The target was a DUF386-containing protein from Pseudovibrio.

Target sequence: MLSANLDHLEIIPFISTELKQLLKDAKEFLSEDREAGRYDLDGDKVFAMVVDAQTQPIEERRPEFHADYADIQVLLEGTEVLGYGHMPAGAITEDKMADKDVAFTAEIASEKTVLMAPRDFAVFFPGELHRPLVAPDGKGAPVRKAIFKVHRSVLEPS

Starting minibinder sequence: MNADDLILYEQGSLIYVYKWQGEWYAVQATREEEEEIERLAEEGDDERLLRLLRRIRRRNRRR

This is the structural model for those sequences.
Amino acid sequence: MLSANLDHLEIIPFISTELKQLLKDAKEFLSEDREAGRYDLDGDKVFAMVVDAQTQPIEERRPEFHADYADIQVLLEGTEVLGYGHMPAGAITEDKMADKDVAFTAEIASEKTVLMAPRDFAVFFPGELHRPLVAPDGKGAPVRKAIFKVHRSVLEPS
Amino acid sequence: MNADDLILYEQGSLIYVYKWQGEWYAVQATREEEEEIERLAEEGDDERLLRLLRRIRRRNRRR
């Protein structure tokens, strides 16, 4: 897990060349106002989703993880809490990995949170548990966010 | 309706993206709607699935 701000990438200079370029590409893509929808940036290897959504109380949000894609989640408008953890997934409550690249769990062991402000981002690598769209104060509110899906082959050294 | 007219992806809990007639859309479903989306997708009932996705999108749109 890595979190910073798209307008201040200079404070995280010691990341891989591949991740650095992806963050620069995400910043450039979001320099324009984008309608909600999907945008293919490099075939099916890199794409973005822009979503108008609602935050919800933490107990209504399911923890999730992916096998083939990393997430770069960017908050565009509003406020959002992201739950996450450093421990592997425990018991899986719903397994859609084979056809949807997602599985869900009941909880995140030693769950941590990050409060997102506009243009903050979080990177979740394959296997990392995360709980998106958590309401900061337990009251649902509108947010706009972009989710970049990056196939793990793009992040692996050649 | 053919496969090229409606393409559905689930993107995290309750977030769906779909493609219809060359355009992409993104929506946030409720838990109840997720169950219906998944059922209609499994059954291949694209007409009802599209109607449901459009209804969700109308509810989601920014003011």

All structures and binding outcomes were computed predictions, not measurements.

The first variant carried the binder mutations W24Y and Q28K, both in strand 3. W24 had rested against target G37 and R38, while Q28 touched target A53 and Q54, hydrogen-bonding to the latter's backbone. The pair was expected to weaken the complex greatly, so the starting design remained the incumbent. No reliable binding pose emerged, leaving no contacts to explain the loss.

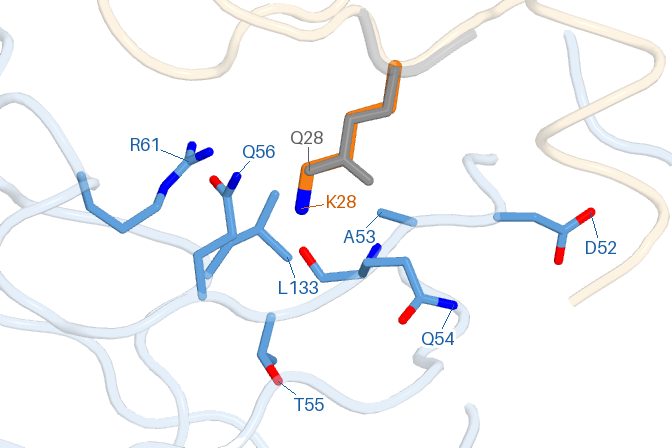
Q28K, overlaid on the earlier pose near target A53 and Q54, with the old side chain gray, the new one orange and target residues blue. Only one of the repeated predictions is pictured each time, with dashes for its possible hydrogen bonds; only those that persist from model to model count as bonds in the text.

E10L removed a strand 1 glutamate that had formed a salt bridge with target K96, and V17T replaced a strand 2 valine lying against target M49. The variant showed far better predicted binding and became the incumbent. L10 leaned on target K100, T17 reached target R38 as well as M49, and binder W24 gained a hydrogen bond to target D40. Threonine may have suited this partly polar site by adding a hydroxyl to valine's shape, although neither mutation was tested alone.

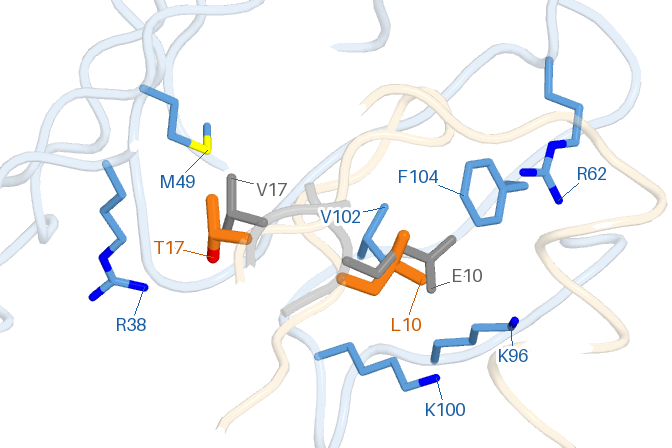
E10L and V17T among target R38, M49, K96 and K100.

L10A shortened the leucine beside target K100, while E34T replaced a helix 1 glutamate paired with target R62 and close to target E94. Together they probably impaired binding severely, according to the prediction. A10 still touched K100, but T34 had no stable partner, and binder S13 and W24 each lost a hydrogen bond. The missing salt bridge was a plausible contributor.

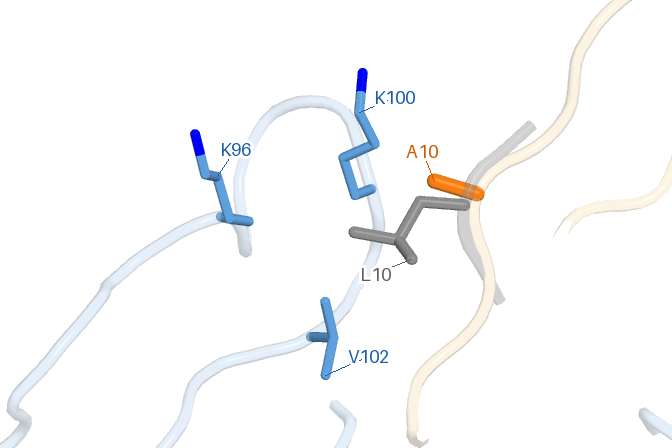
L10A beside target K96, K100 and V102.

L14N changed a loop residue that had only grazed target R61 and R62, and T17V replaced the threonine against target R38 and M49. Modelling placed this variant far below the incumbent. N14 hydrogen-bonded to R61, but V17 kept only M49, and binder W24 lost its bond to target D40. The losses around R38 and D40 may have outweighed the new bond.

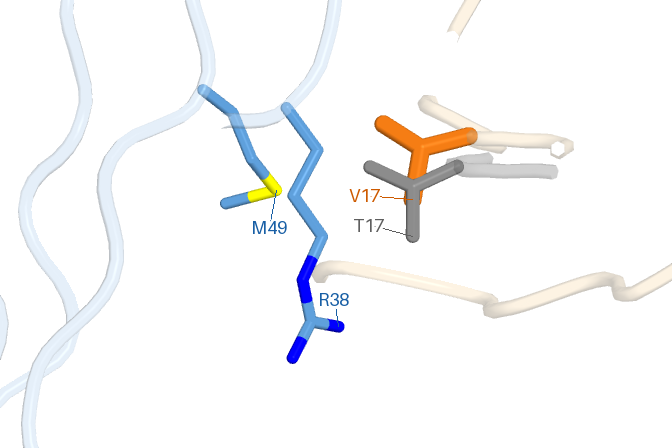
T17V beside target R38 and M49.

In helix 1, R31V replaced an arginine close to the like-charged target R62, and E34W replaced the glutamate bridged to it. These mutations were expected to weaken the complex. V31 made no lasting contact, while W34 lay against target R62 and E94. Added bulk and relief from repulsion apparently did not repay the lost charge pair.

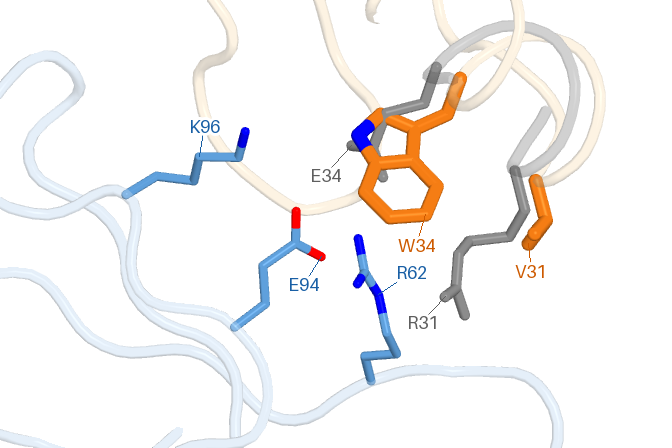
R31V and E34W near target R62, E94 and K96.

S13Y altered a loop serine hydrogen-bonded to target R61 and E64, while W24Y altered the tryptophan contacting target R38 and D40. The variant showed far poorer predicted binding. It could not be placed on the target with confidence, so crowding of the loop by tyrosine remained only a conjecture.

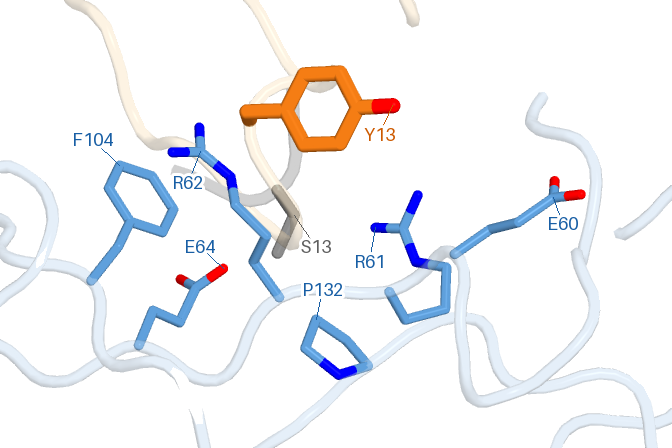
S13Y near target R61, E64 and P132.

L10E exchanged the leucine on target K100 for the original glutamate, and W24Y again replaced the tryptophan bonded to target D40. The pair was predicted to impair binding sharply. E10 recovered its salt bridge with target K96, whereas Y24 touched target R38 without bonding to D40. Tyrosine probably could not position a hydrogen-bond donor as the indole ring had, though the reversion may also have mattered.

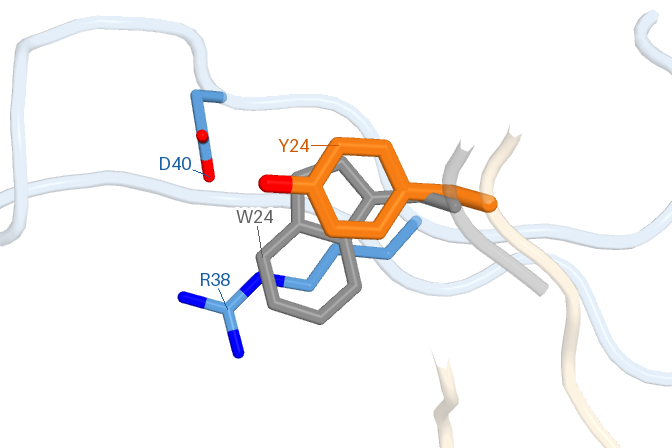
W24Y beside target R38 and D40.

A26W enlarged a strand 3 alanine facing target G37, and E34M removed the charge paired with target R62. The computed ranking put the variant far below the incumbent. No dependable pose was found. Tryptophan may have been too large for such a close approach to the target backbone, and methionine could not form a salt bridge.

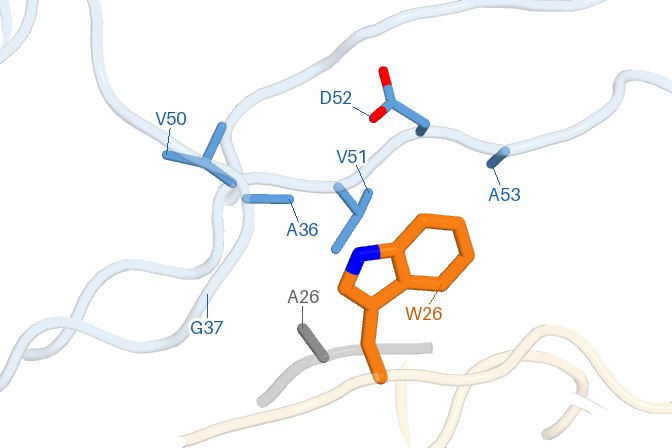
A26W near target G37, V50 and V51.

Q11L replaced a strand 1 glutamine lying on target F47 and M49, and I15W replaced a strand 2 isoleucine on target V51. The combination was expected to weaken the complex substantially. Both residues nevertheless gained contacts, L11 with target K149 and W15 with target L133, K145 and I147. Binder S13 lost its backbone bond to target R61, suggesting that the extra bulk displaced the neighboring loop.

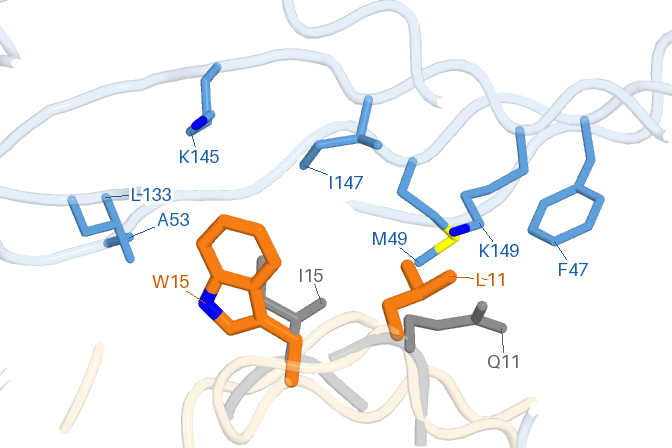
Q11L and I15W among target F47, M49, L133 and I147.

Q11W changed the same glutamine on target F47 and M49, alongside N60K at a helix 2 position that had just brushed target D52. This variant showed poorer modelled binding. W11 added target K149, and K60 found no steady partner. Binder I15 lost target V51 and binder W24 its bond to target D40, so accommodating the large ring may have disturbed contacts elsewhere.

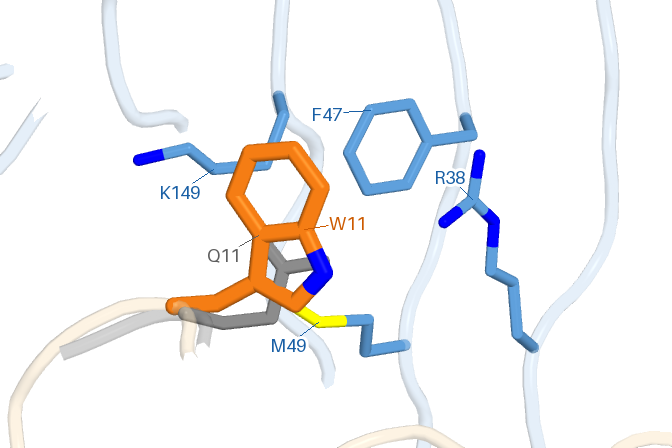
Q11W beside target F47, M49 and K149.

In strand 3, Y25M replaced a tyrosine in marginal contact with target G37 and R38, and Q28S shortened the glutamine bonded to the backbone of target Q54. By prediction, they probably impaired binding greatly. M25 remained peripheral, while S28 kept its contact with target A53 but lost the hydrogen bond. Serine was perhaps too short to reach.

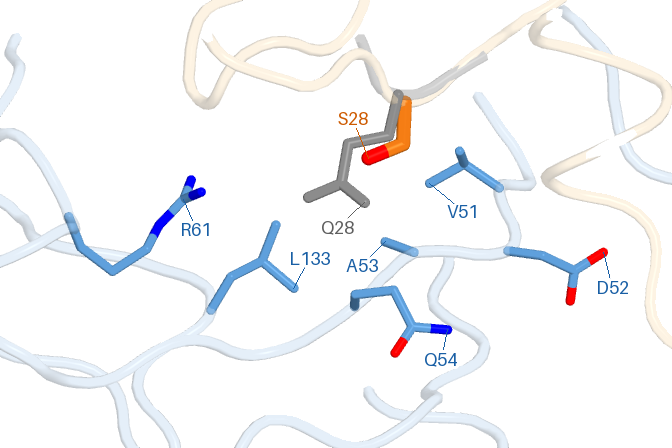
Q28S beside target A53 and Q54.

L10D introduced an acid where leucine had touched target K100, and Q28N shortened the amide contacting target A53 and Q54. Modelling placed the variant above the incumbent, and both mutations were carried forward. D10 formed a salt bridge with target K96 while still touching K100, and N28 preserved the A53 contact and the bond to the Q54 backbone. Aspartate may have combined the advantages of glutamate and leucine, but its contribution was not isolated.

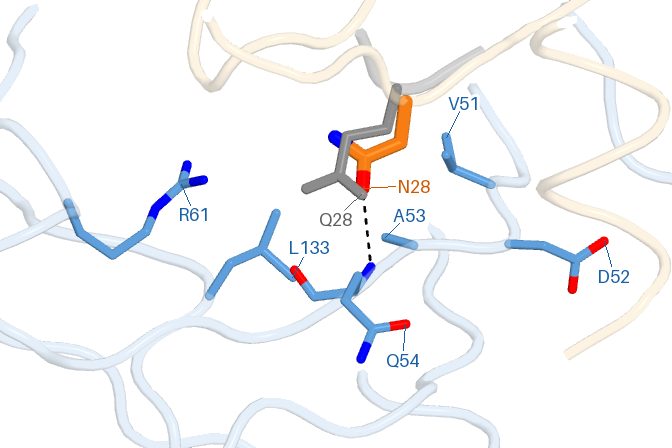
Q28N beside target A53 and Q54.

I15Y replaced the isoleucine on target V51, and R61M changed a binder loop residue that had scarcely met target D52. The pair was expected to weaken the complex markedly. M61 stayed marginal, and Y15 spread across target M49, V51 and I147, but binder S13 lost its backbone bonds to target R61 and E64. As with tryptophan, an aromatic ring at position 15 seemed to gain packing at the loop's expense.

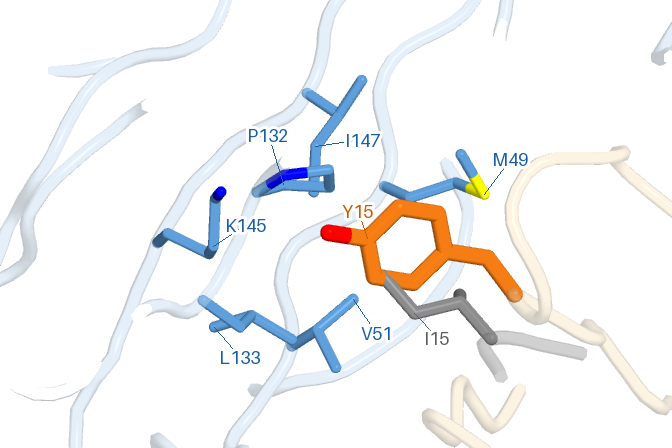
I15Y among target M49, V51 and I147.

L14G removed a side chain that had skimmed target Q56 and R61, while T17V replaced the threonine on target R38 and M49. The variant showed poorer predicted binding. G14 had no persistent contact and V17 kept both neighbors, but binder Q11 lost target F47 and binder I15 lost target V51. The strands may have shifted, although the contacts at the mutated sites did not explain why.

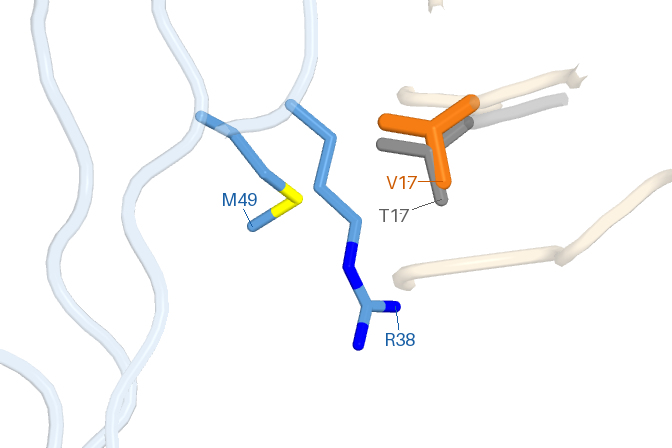
T17V near target R38 and M49.

Y9D replaced a strand 1 tyrosine that had only grazed target R38, and L14G again removed the leucine near target Q56 and R61. The pair was predicted to improve binding, and this variant became the incumbent. D9 formed salt bridges with target R38 and K100, the backbone of binder L8 bonded to K100, and G14 made no steady contact. An acid between two basic residues was the likeliest explanation, though Y9D was not tested alone.

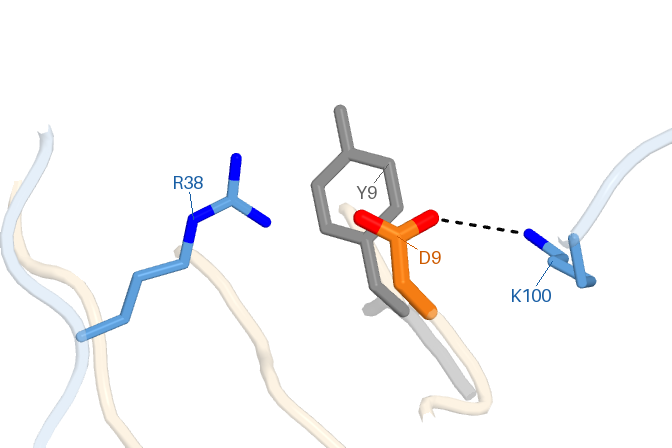
Y9D beside target R38 and K100.

Q11E added charge to the residue on target F47 and M49, and I15Q made the residue on target V51 polar. The computed ranking put this variant far below the incumbent. E11 kept its neighbors and gained a salt bridge with target R38, but Q15 left V51 for target I147, and binder N28 lost its bond to target Q54. Burying more polar groups against this hydrophobic patch probably cost more than the salt bridge returned.

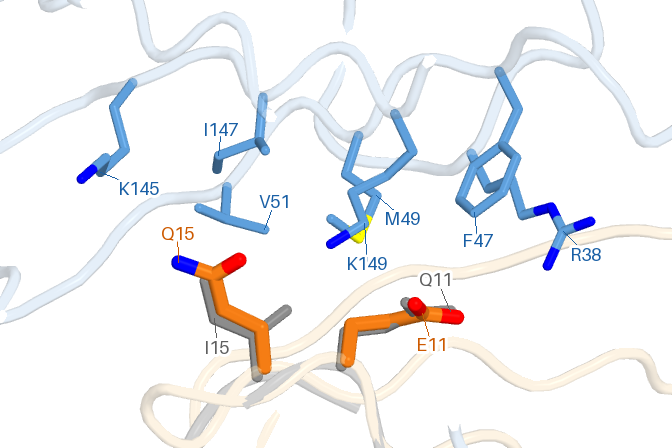
Q11E and I15Q among target R38, F47, M49, V51 and I147.

D9Y removed the aspartate bridging target R38 and K100, and W24Y replaced the tryptophan bonded to target D40. These mutations were expected to weaken the complex greatly. Y9 hardly reached R38, Y24 lay against R38 without bonding to D40, and binder E34 lost its salt bridge with target R62. The combined loss of polar interactions probably accounted for the decline.

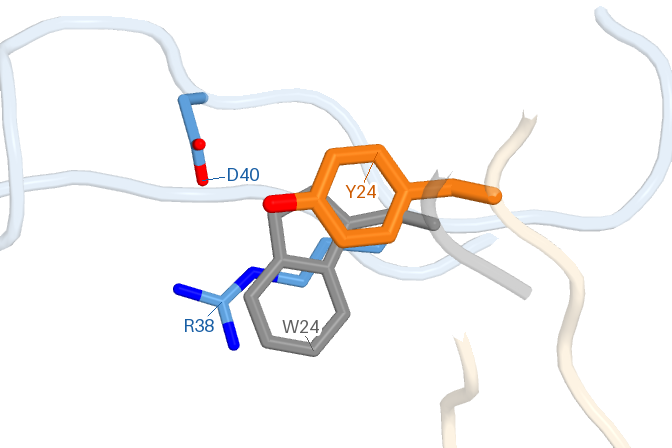
W24Y near target R38 and D40.

The best design overall was therefore the incumbent carrying Y9D, E10D, L14G, V17T and Q28N relative to the start. Its predicted binding was far better than that of the starting design, and its interface was modelled with confidence.

Final sequence: MNADDLILDDQGSGIYTYKWQGEWYAVNATREEEEEIERLAEEGDDERLLRLLRRIRRRNRRR

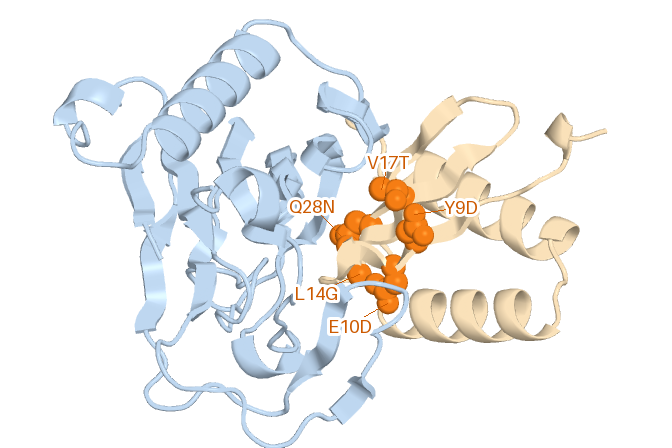
The final complex, with the target pale blue, the binder pale orange and side chains that differ from the start as orange spheres.

Although paired mutations left individual contributions uncertain, the predictions favored aspartates at binder positions 9 and 10, facing target R38, K96 and K100, and a glutamate at 34, facing target R62. Over the hydrophobic patch of target F47, M49 and V51, they favored moderately sized side chains in binder Q11, I15 and T17. Around this patch, binder S13 hydrogen-bonded to target R61 and E64, binder W24 to target D40, and an amide at 28 to the backbone of target Q54, while the small binder A26 fitted against target G37. Position 14 needed no side chain.

The predictions disfavored variants with aromatic bulk at binder positions 11, 13, 15 or 26, greater polarity at 11 and 15 together, valine at 17, tyrosine at 24, serine at 28, or no acid at 34. Extra contacts tended not to help when they displaced the hydrogen bonds already in place.